Student: The target is the Ig-like V-type domain of rat CEACAM3: LLTIDPVPRHAAKGESVLLQVRNLPEDLRMFIWFKSVYTSQIFKIAEYSRAINYVFRGPAHSGRETVYTNGSLLLQDATEKDTGLYTLQIIYRNFKIETAHVQVSVHT

The starting nanobody is: EVQLVESGGGLVQPGRSLTLSCAASGFTVSSLMMGWYRQAPGKQRELVAAIVGGKINYADSVKGRFTISRDNAKNSIYLQMNSLRPEDTALYYCAALDELRAQFYWGQGTQVTVSS

This is the structural model for those sequences.
């Protein structure tokens, strides 16, 4: 069962937040992180393609994010503007999709 | 620039048929994975049918009732939907996946409503 946990659950301004993914499916083709509950292109932070083992940055990438091949997302130097819901979208080998959401909370 | 434009949605009675069309521009439909996805209110977007190269995948819920096809001359894909059920009611999206560039493209969607 795929899970995502923010570490820490409540971050201070300037801290790093790890969106820690557990049980990323082995049969994925790619995954995509969005800075929103919506999966529109303008919210795309980054996406990973297994075929070439590469992470592409999207329009919403701030330069402070690192994506790991286990699906986890590190956000460095967090601010209050980073507070909100984030979405991980997974595309499986058979082209089925799955989405999961996680809350980032950043305090002054 | 990649564009996907769906058409053919509408209101139909259970047991009837409907054909969806998706016209593509900015790429050749035979060069990428192409597919149909659907999203019903309150549900996640789900695969209906995908075609890449010579391989086709269908969701279990539509096997035997729906057929995806490709027309290279019109740079289009289609979804023939037979024996429609109320459960097929959803917004249907055309999609293209460029796996080598990690780009997943979506159309605007076309509504299919199956109701008495």
């Amino acid at each position: 069962l795929l899970t995502i946990d923010p570490v820490p659950r409540h971050a201070a301004k300037g801290e790093s937040v790890l969106l820690q993914v557990r049980n990323l499916p082995e049969d994925l083709r790619m995954f995509i992180w969005f800075k929103s509950v919506y999966t529109s292109q303008i919210f795309k932070i980054a996406e990973y393609s297994r075929a070439i083992n590469y992470v592409f940055r999207g329009p919403a990438h701030s330069g402070r994010e690192t994506v790991y091949t286990n699906g986890s997302l590190l956000l460095q130097d967090a601010t209050e503007k980073d507070t909100g819901l984030y979405t991980l979208q997974i595309i499986y080998r058979n082209f089925k999709i799955e989405t999961a959401h996680v809350q980032v909370s950043v305090h002054t | 620039e990649v564009q996907l434009v769906e058409s053919g949605g509408g209101l139909v009675q259970p047991g009837r048929s409907l054909t969806l069309s998706c016209a593509a521009s900015g790429f050749t439909v035979s060069s990428l994975m192409m597919g149909w996805y659907r999203q019903a209110p309150g549900k996640q977007r789900e695969l209906v049918a995908a075609i890449v190269g010579g391989k086709i995948n269908y969701a279990d819920s539509v096997k035997g009732r729906f057929t995806i096809s490709r027309d290279n001359a019109k740079n289009s894909i289609y979804l023939q939907m037979n024996s429609l059920r109320p459960e097929d009611t959803a917004l249907y999206y055309c999609a293209a996946l460029d796996e080598l560039r990690a780009q997943f493209y979506w159309g605007q969607g076309t509504q299919v409503t199956v109701s008495s």

Tutor: All structures and binding effects here are computed, not measured, and may be mistaken.

Student: Numbering each chain sequentially, round one changes the binder's M to G at position 33 and E to R at position 99. M33 rests against target F95, while E99 forms a salt bridge with target R29 and contacts A51 and S49. Is the variant predicted to improve on the start?

Tutor: No, it is a large step backward, so the start remains the baseline. No reliable bound arrangement emerges. Glycine probably removes packing and arginine may repel target R29, but their effects cannot be separated.

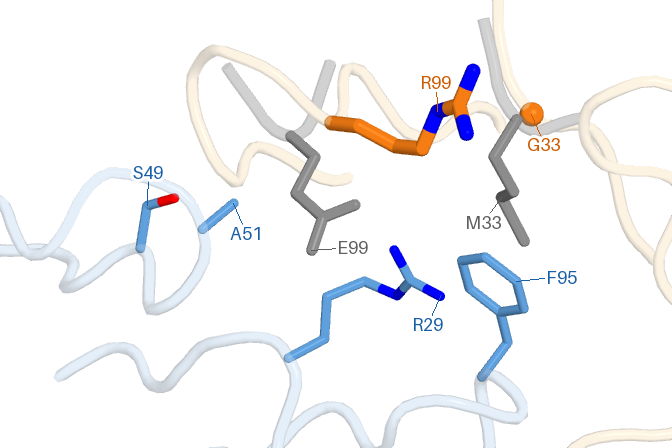
M to G at position 33 and E to R at position 99, old side chains gray and new orange, with target R29 and F95 in blue. Throughout, dashed lines are the polar contacts of just the one model drawn; a bond that most other predictions lack is treated as absent in the text.

Student: Round two makes A to T at position 102 and Q to Y at position 103. A102 lies against target E47 and F56, and Q103 grazes target Q41, K44 and E47. Would that be a gain or a loss for binding?

Tutor: A large predicted loss. The binder cannot be placed with confidence, so no contacts explain it.

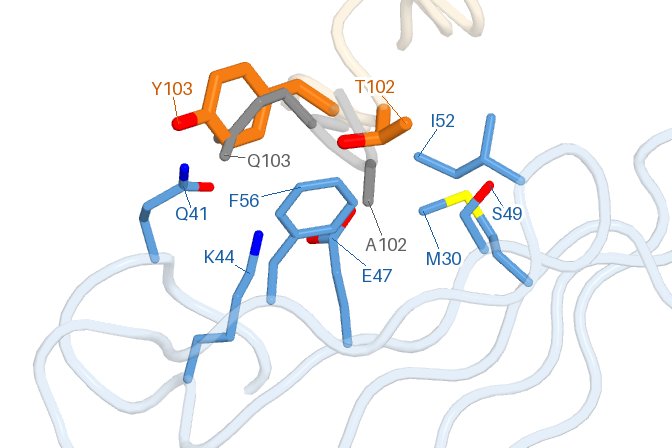
A to T at position 102 and Q to Y at position 103, with target E47 and F56.

Student: Round three makes A to Y at position 50 in CDR2 and L to Y at position 100 in CDR3. A50 contacts target F95, and L100 brushes target I52 and F56. How would engagement change?

Tutor: It is predicted to strengthen, and this becomes the baseline. Y50 meets target F95, Y100 skims target I52, and binder Q103 gains a hydrogen bond to target E47. Tyrosine may cover the F95 ring better than alanine, though neither substitution is tested alone.

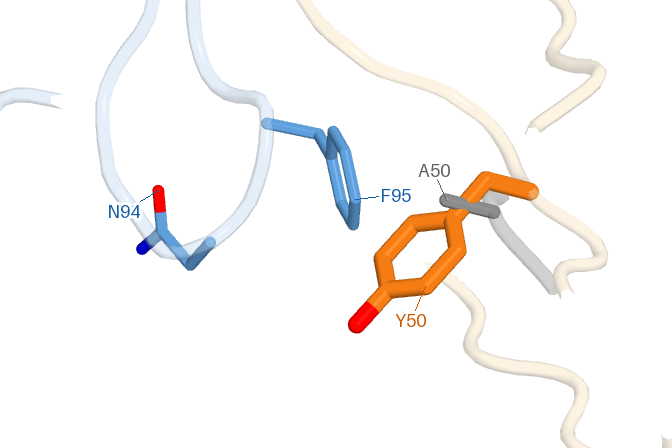
A to Y at position 50, with target N94 and F95.

Student: Round four makes S to T at position 31, Y to A at position 50 and Y to D at position 100. S31 has no steady partner, Y50 meets target F95, and Y100 skims target I52. Is an improvement predicted?

Tutor: No, a step backward. T31 stays uninvolved, A50 still reaches target F95, and D100 makes only faint contact. Binder Q103 loses its hydrogen bond, although binder Q44 gains one. Removing both tyrosines plausibly undoes the previous gain.

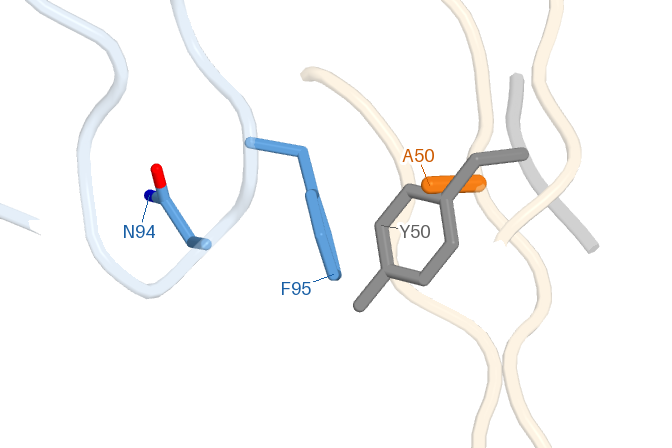
Y to A at position 50, with target N94 and F95.

Student: Round five makes Y to I at position 50, A to N at position 102 and Q to Y at position 103. The old residues contact target F95, F56 and E47, respectively. Gain or loss?

Tutor: Neither one, as predicted, so the baseline stays. I50 keeps target F95, N102 makes glancing contacts, and Y103 lies against target K44, E47 and F56. New contacts may offset the loss of binder L47's packing and binder E99's salt bridge.

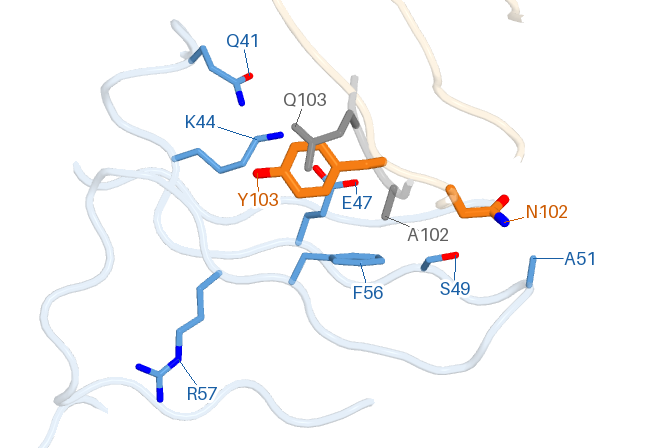
A to N at position 102 and Q to Y at position 103, with target K44, E47 and F56.

Student: Round six makes M to F at position 33, A to K at position 102 and F to L at position 104. M33 touches target F95, A102 target F56, and F104 target I32, I91 and I97. What happens to engagement?

Tutor: It weakens sharply in the prediction, with no dependable complex. Leucine may fill that isoleucine patch less well than phenylalanine, but either other substitution could be responsible.

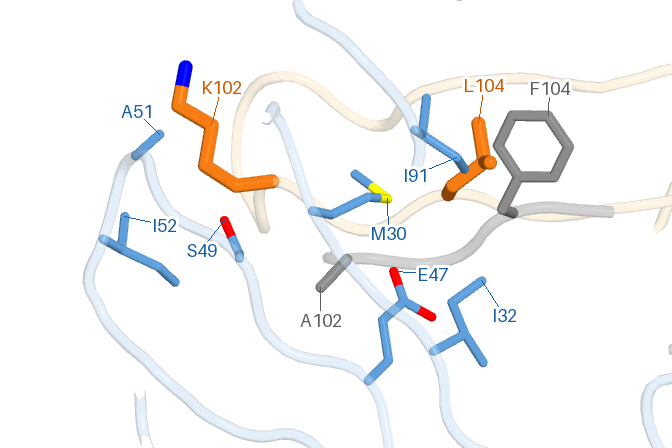
A to K at position 102 and F to L at position 104, with target I32, E47 and I91.

Student: Round seven makes E to P at position 99 and F to Y at position 104. E99 pairs with target R29 and touches A51, while F104 sits among the target's isoleucines. Is this predicted to beat the baseline?

Tutor: No, it falls far behind, and its placement is uncertain. Proline could distort CDR3, or tyrosine's hydroxyl could be costly to bury in a nonpolar patch.

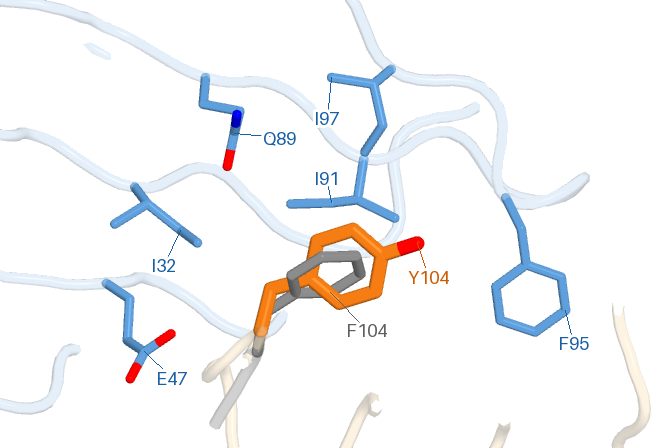
F to Y at position 104, overlaid on the earlier pose, with target I32, I91 and I97.

Student: Round eight makes V to D at position 52, A to I at position 102 and Q to S at position 103. V52 grazes target F95, A102 contacts target F56, and Q103 hydrogen-bonds to target E47. Would binding gain or lose?

Tutor: A gain is predicted, and all three carry forward. D52 remains marginal, S103 keeps the hydrogen bond, and I102 spreads across target S49, I52 and F56. Binder R45 adds a hydrogen bond to target T39. Broader packing may outweigh the loss of binder E99's salt bridge, though no substitution is isolated.

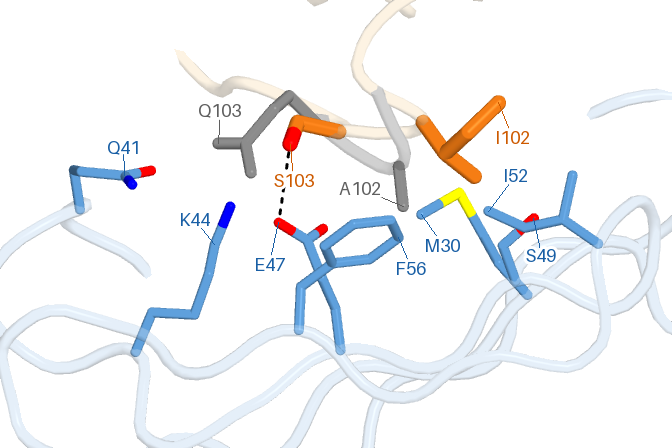
A to I at position 102 and Q to S at position 103, with target E47, S49, I52 and F56.

Student: Round nine makes L to Y at position 32 and R to D at position 101. L32, in CDR1, has no lasting contact, and R101, in CDR3, just brushes target F56. How does engagement respond?

Tutor: It strengthens in the prediction, giving a new baseline. Y32 finds no steady partner, but D101 forms a salt bridge with target R29 and a backbone hydrogen bond to target S49. That charge pairing is the likely reason, although Y32 could help indirectly.

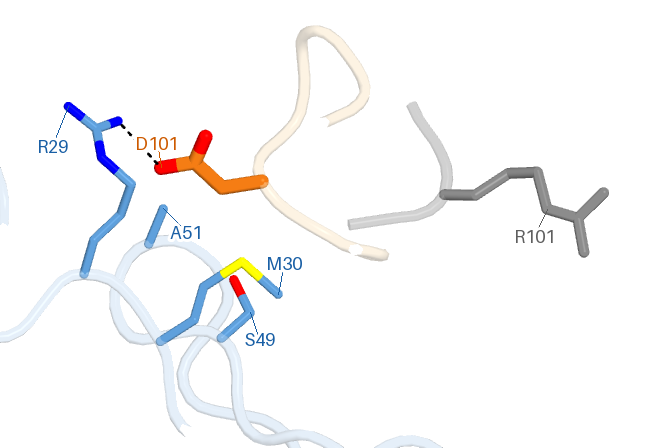
R to D at position 101, with the old binder overlaid on the new pose, beside target R29 and S49.

Student: Round ten makes D to V at position 52 and D to R at position 101. D52 skims target F95, and D101 holds target R29 and S49. Is this a predicted improvement?

Tutor: No, a large step backward. V52 has no steady contact, and R101 only grazes target F56. Since position 52 is peripheral, the lost salt bridge is the likelier cause.

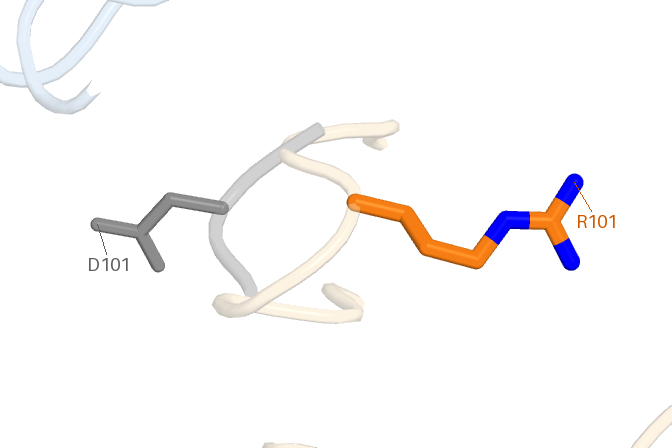
D to R at position 101, with the old binder overlaid on the new pose and no target residue close enough to draw.

Student: Round eleven makes D to R at position 101 and I to A at position 102, replacing the partners of target R29 and F56. Gain or loss?

Tutor: A large computed loss. R101 has no stable contact, A102 touches target E47 and F56, and binder R45, S103 and F104 lose hydrogen bonds. Binder E99 resumes pairing with target R29, which apparently cannot compensate.

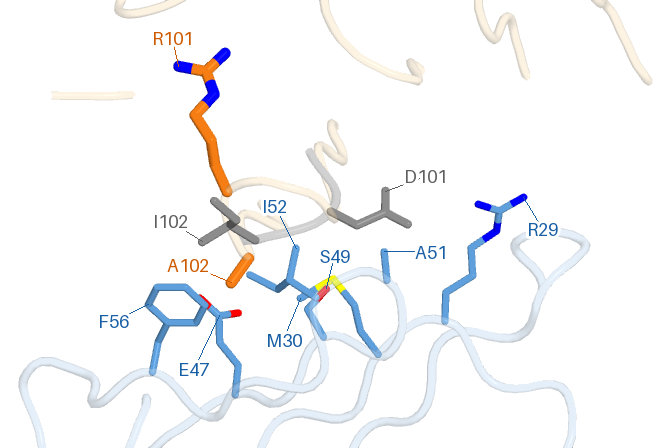
D to R at position 101 and I to A at position 102, with target R29, E47 and F56.

Student: Round twelve makes Y to W at position 100 and D to F at position 101. Y100 lightly touches target S49 and I52, and D101 pairs with target R29. How would engagement change?

Tutor: It is expected to weaken greatly. W100 makes only slight contact. F101 lies against target R29, A51 and F95 and keeps the backbone bond to target S49, suggesting that packing cannot replace the negative charge.

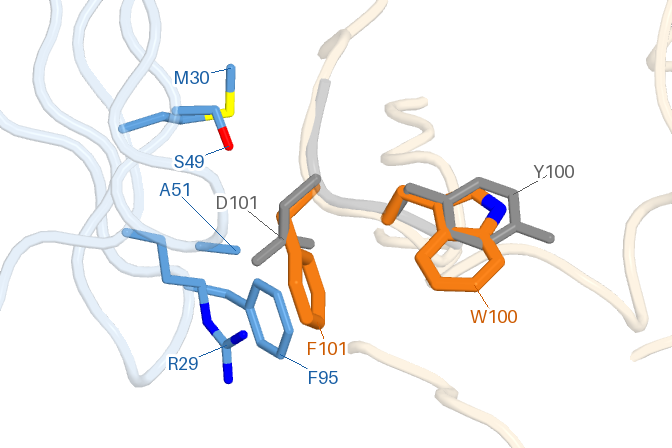
Y to W at position 100 and D to F at position 101, with target R29, A51 and F95.

Student: Round thirteen makes D to R at position 101 and S to E at position 103. D101 bridges to target R29, and S103 hydrogen-bonds to target E47. Does the prediction improve?

Tutor: No, it is far worse. R101 scarcely reaches target S49 and A51, and E103 puts a negative charge beside target E47. Repulsion probably compounds the missing salt bridge.

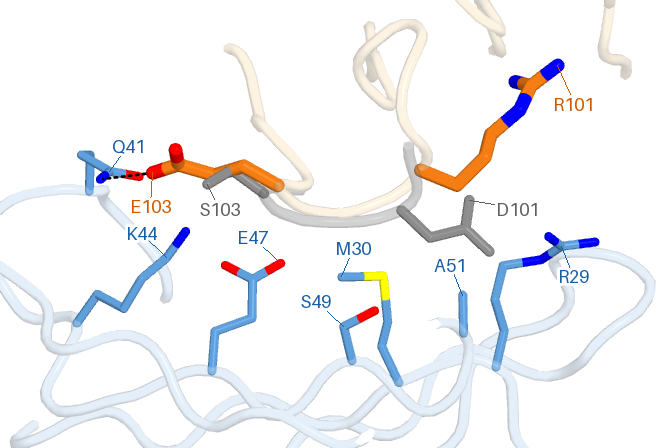
D to R at position 101 and S to E at position 103, with target R29 and E47.

Student: Round fourteen makes Y to A at position 50, D to R at position 101 and I to A at position 102. The old residues contact target F95, R29 and F56, respectively. A gain or a loss for binding?

Tutor: A heavy predicted loss. Both alanines retain those aromatic partners, while R101 merely brushes target F56. As in round eleven, binder E99 takes over target R29 but hydrogen bonds disappear elsewhere, suggesting a poorer fit for CDR3.

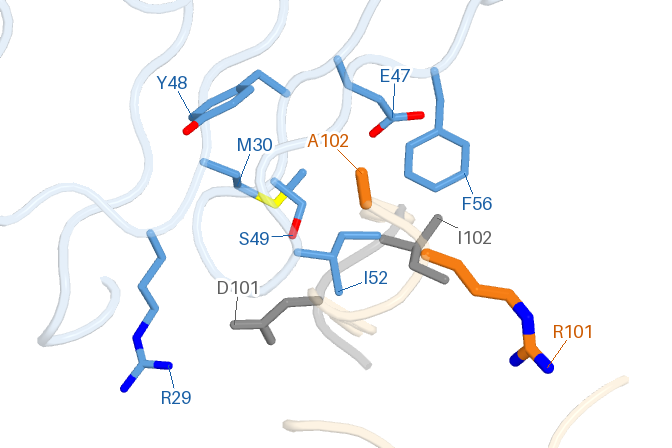
D to R at position 101 and I to A at position 102, with target R29, S49 and F56.

Student: Round fifteen makes D to I at position 101 and I to N at position 102, again replacing the partners of target R29 and F56. What becomes of engagement?

Tutor: Modelled engagement weakens greatly. N102 rests on target S49 and F56, I101 hardly touches target E47, and binder R45 and F104 lose hydrogen bonds. With no arginine introduced, this again points toward the missing aspartate, though N102 may contribute.

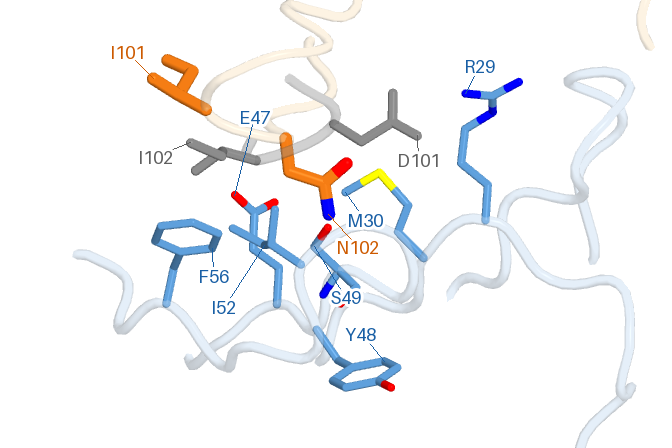
D to I at position 101 and I to N at position 102, with target R29, E47 and F56.

Student: Round sixteen makes D to A at position 52 and D to R at position 101. D52 grazes target F95, and D101 holds target R29 and S49. Is this expected to improve on the baseline?

Tutor: No, it is a large step backward. A52 has no steady partner. R101 keeps the backbone bond to target S49 but sits near target R29, probably turning attraction into repulsion.

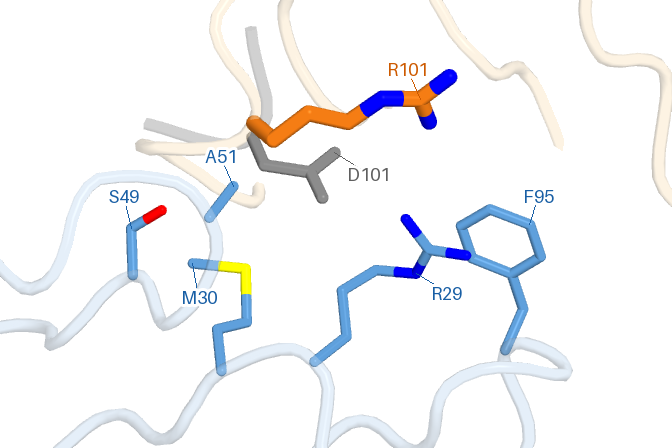
D to R at position 101, with target R29 and S49.

Student: Which design is best overall?

Tutor: The one from round nine, predicted to bind far better than the start, with a confidently modelled interface. It carries the new residues Y32, Y50, D52, Y100, D101, I102 and S103: EVQLVESGGGLVQPGRSLTLSCAASGFTVSSYMMGWYRQAPGKQRELVAYIDGGKINYADSVKGRFTISRDNAKNSIYLQMNSLRPEDTALYYCAALDEYDISFYWGQGTQVTVSS

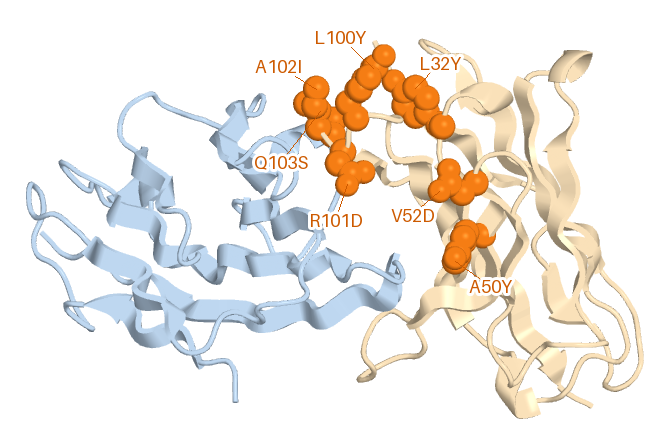
The final complex, with the target pale blue, the binder pale orange and side chains that differ from the start as orange spheres.

Student: What does this target want from a binder?

Tutor: The predictions most consistently favor aspartate at binder position 101, facing target R29. Every variant that gives it up fares far worse, although each carries other substitutions too. They also favor a hydrophobic side chain such as isoleucine at 102 against target F56, a neutral hydrogen-bonding residue at 103 for target E47, and phenylalanine at 104 against target M30, I32 and I91.

Binder M33, L47, Y50 and L97 surround target F95 with nonpolar and aromatic surface, while framework Y37, Q44, R45 and W106 supply hydrogen bonds. Binder positions 32, 52 and 100 touch little, so their value is uncertain.

The predictions disfavor positive or nonpolar residues at 101 and a negative charge at 103. They also counsel caution at binder M33, E99 and F104, since every combination altering them leaves no reliable complex.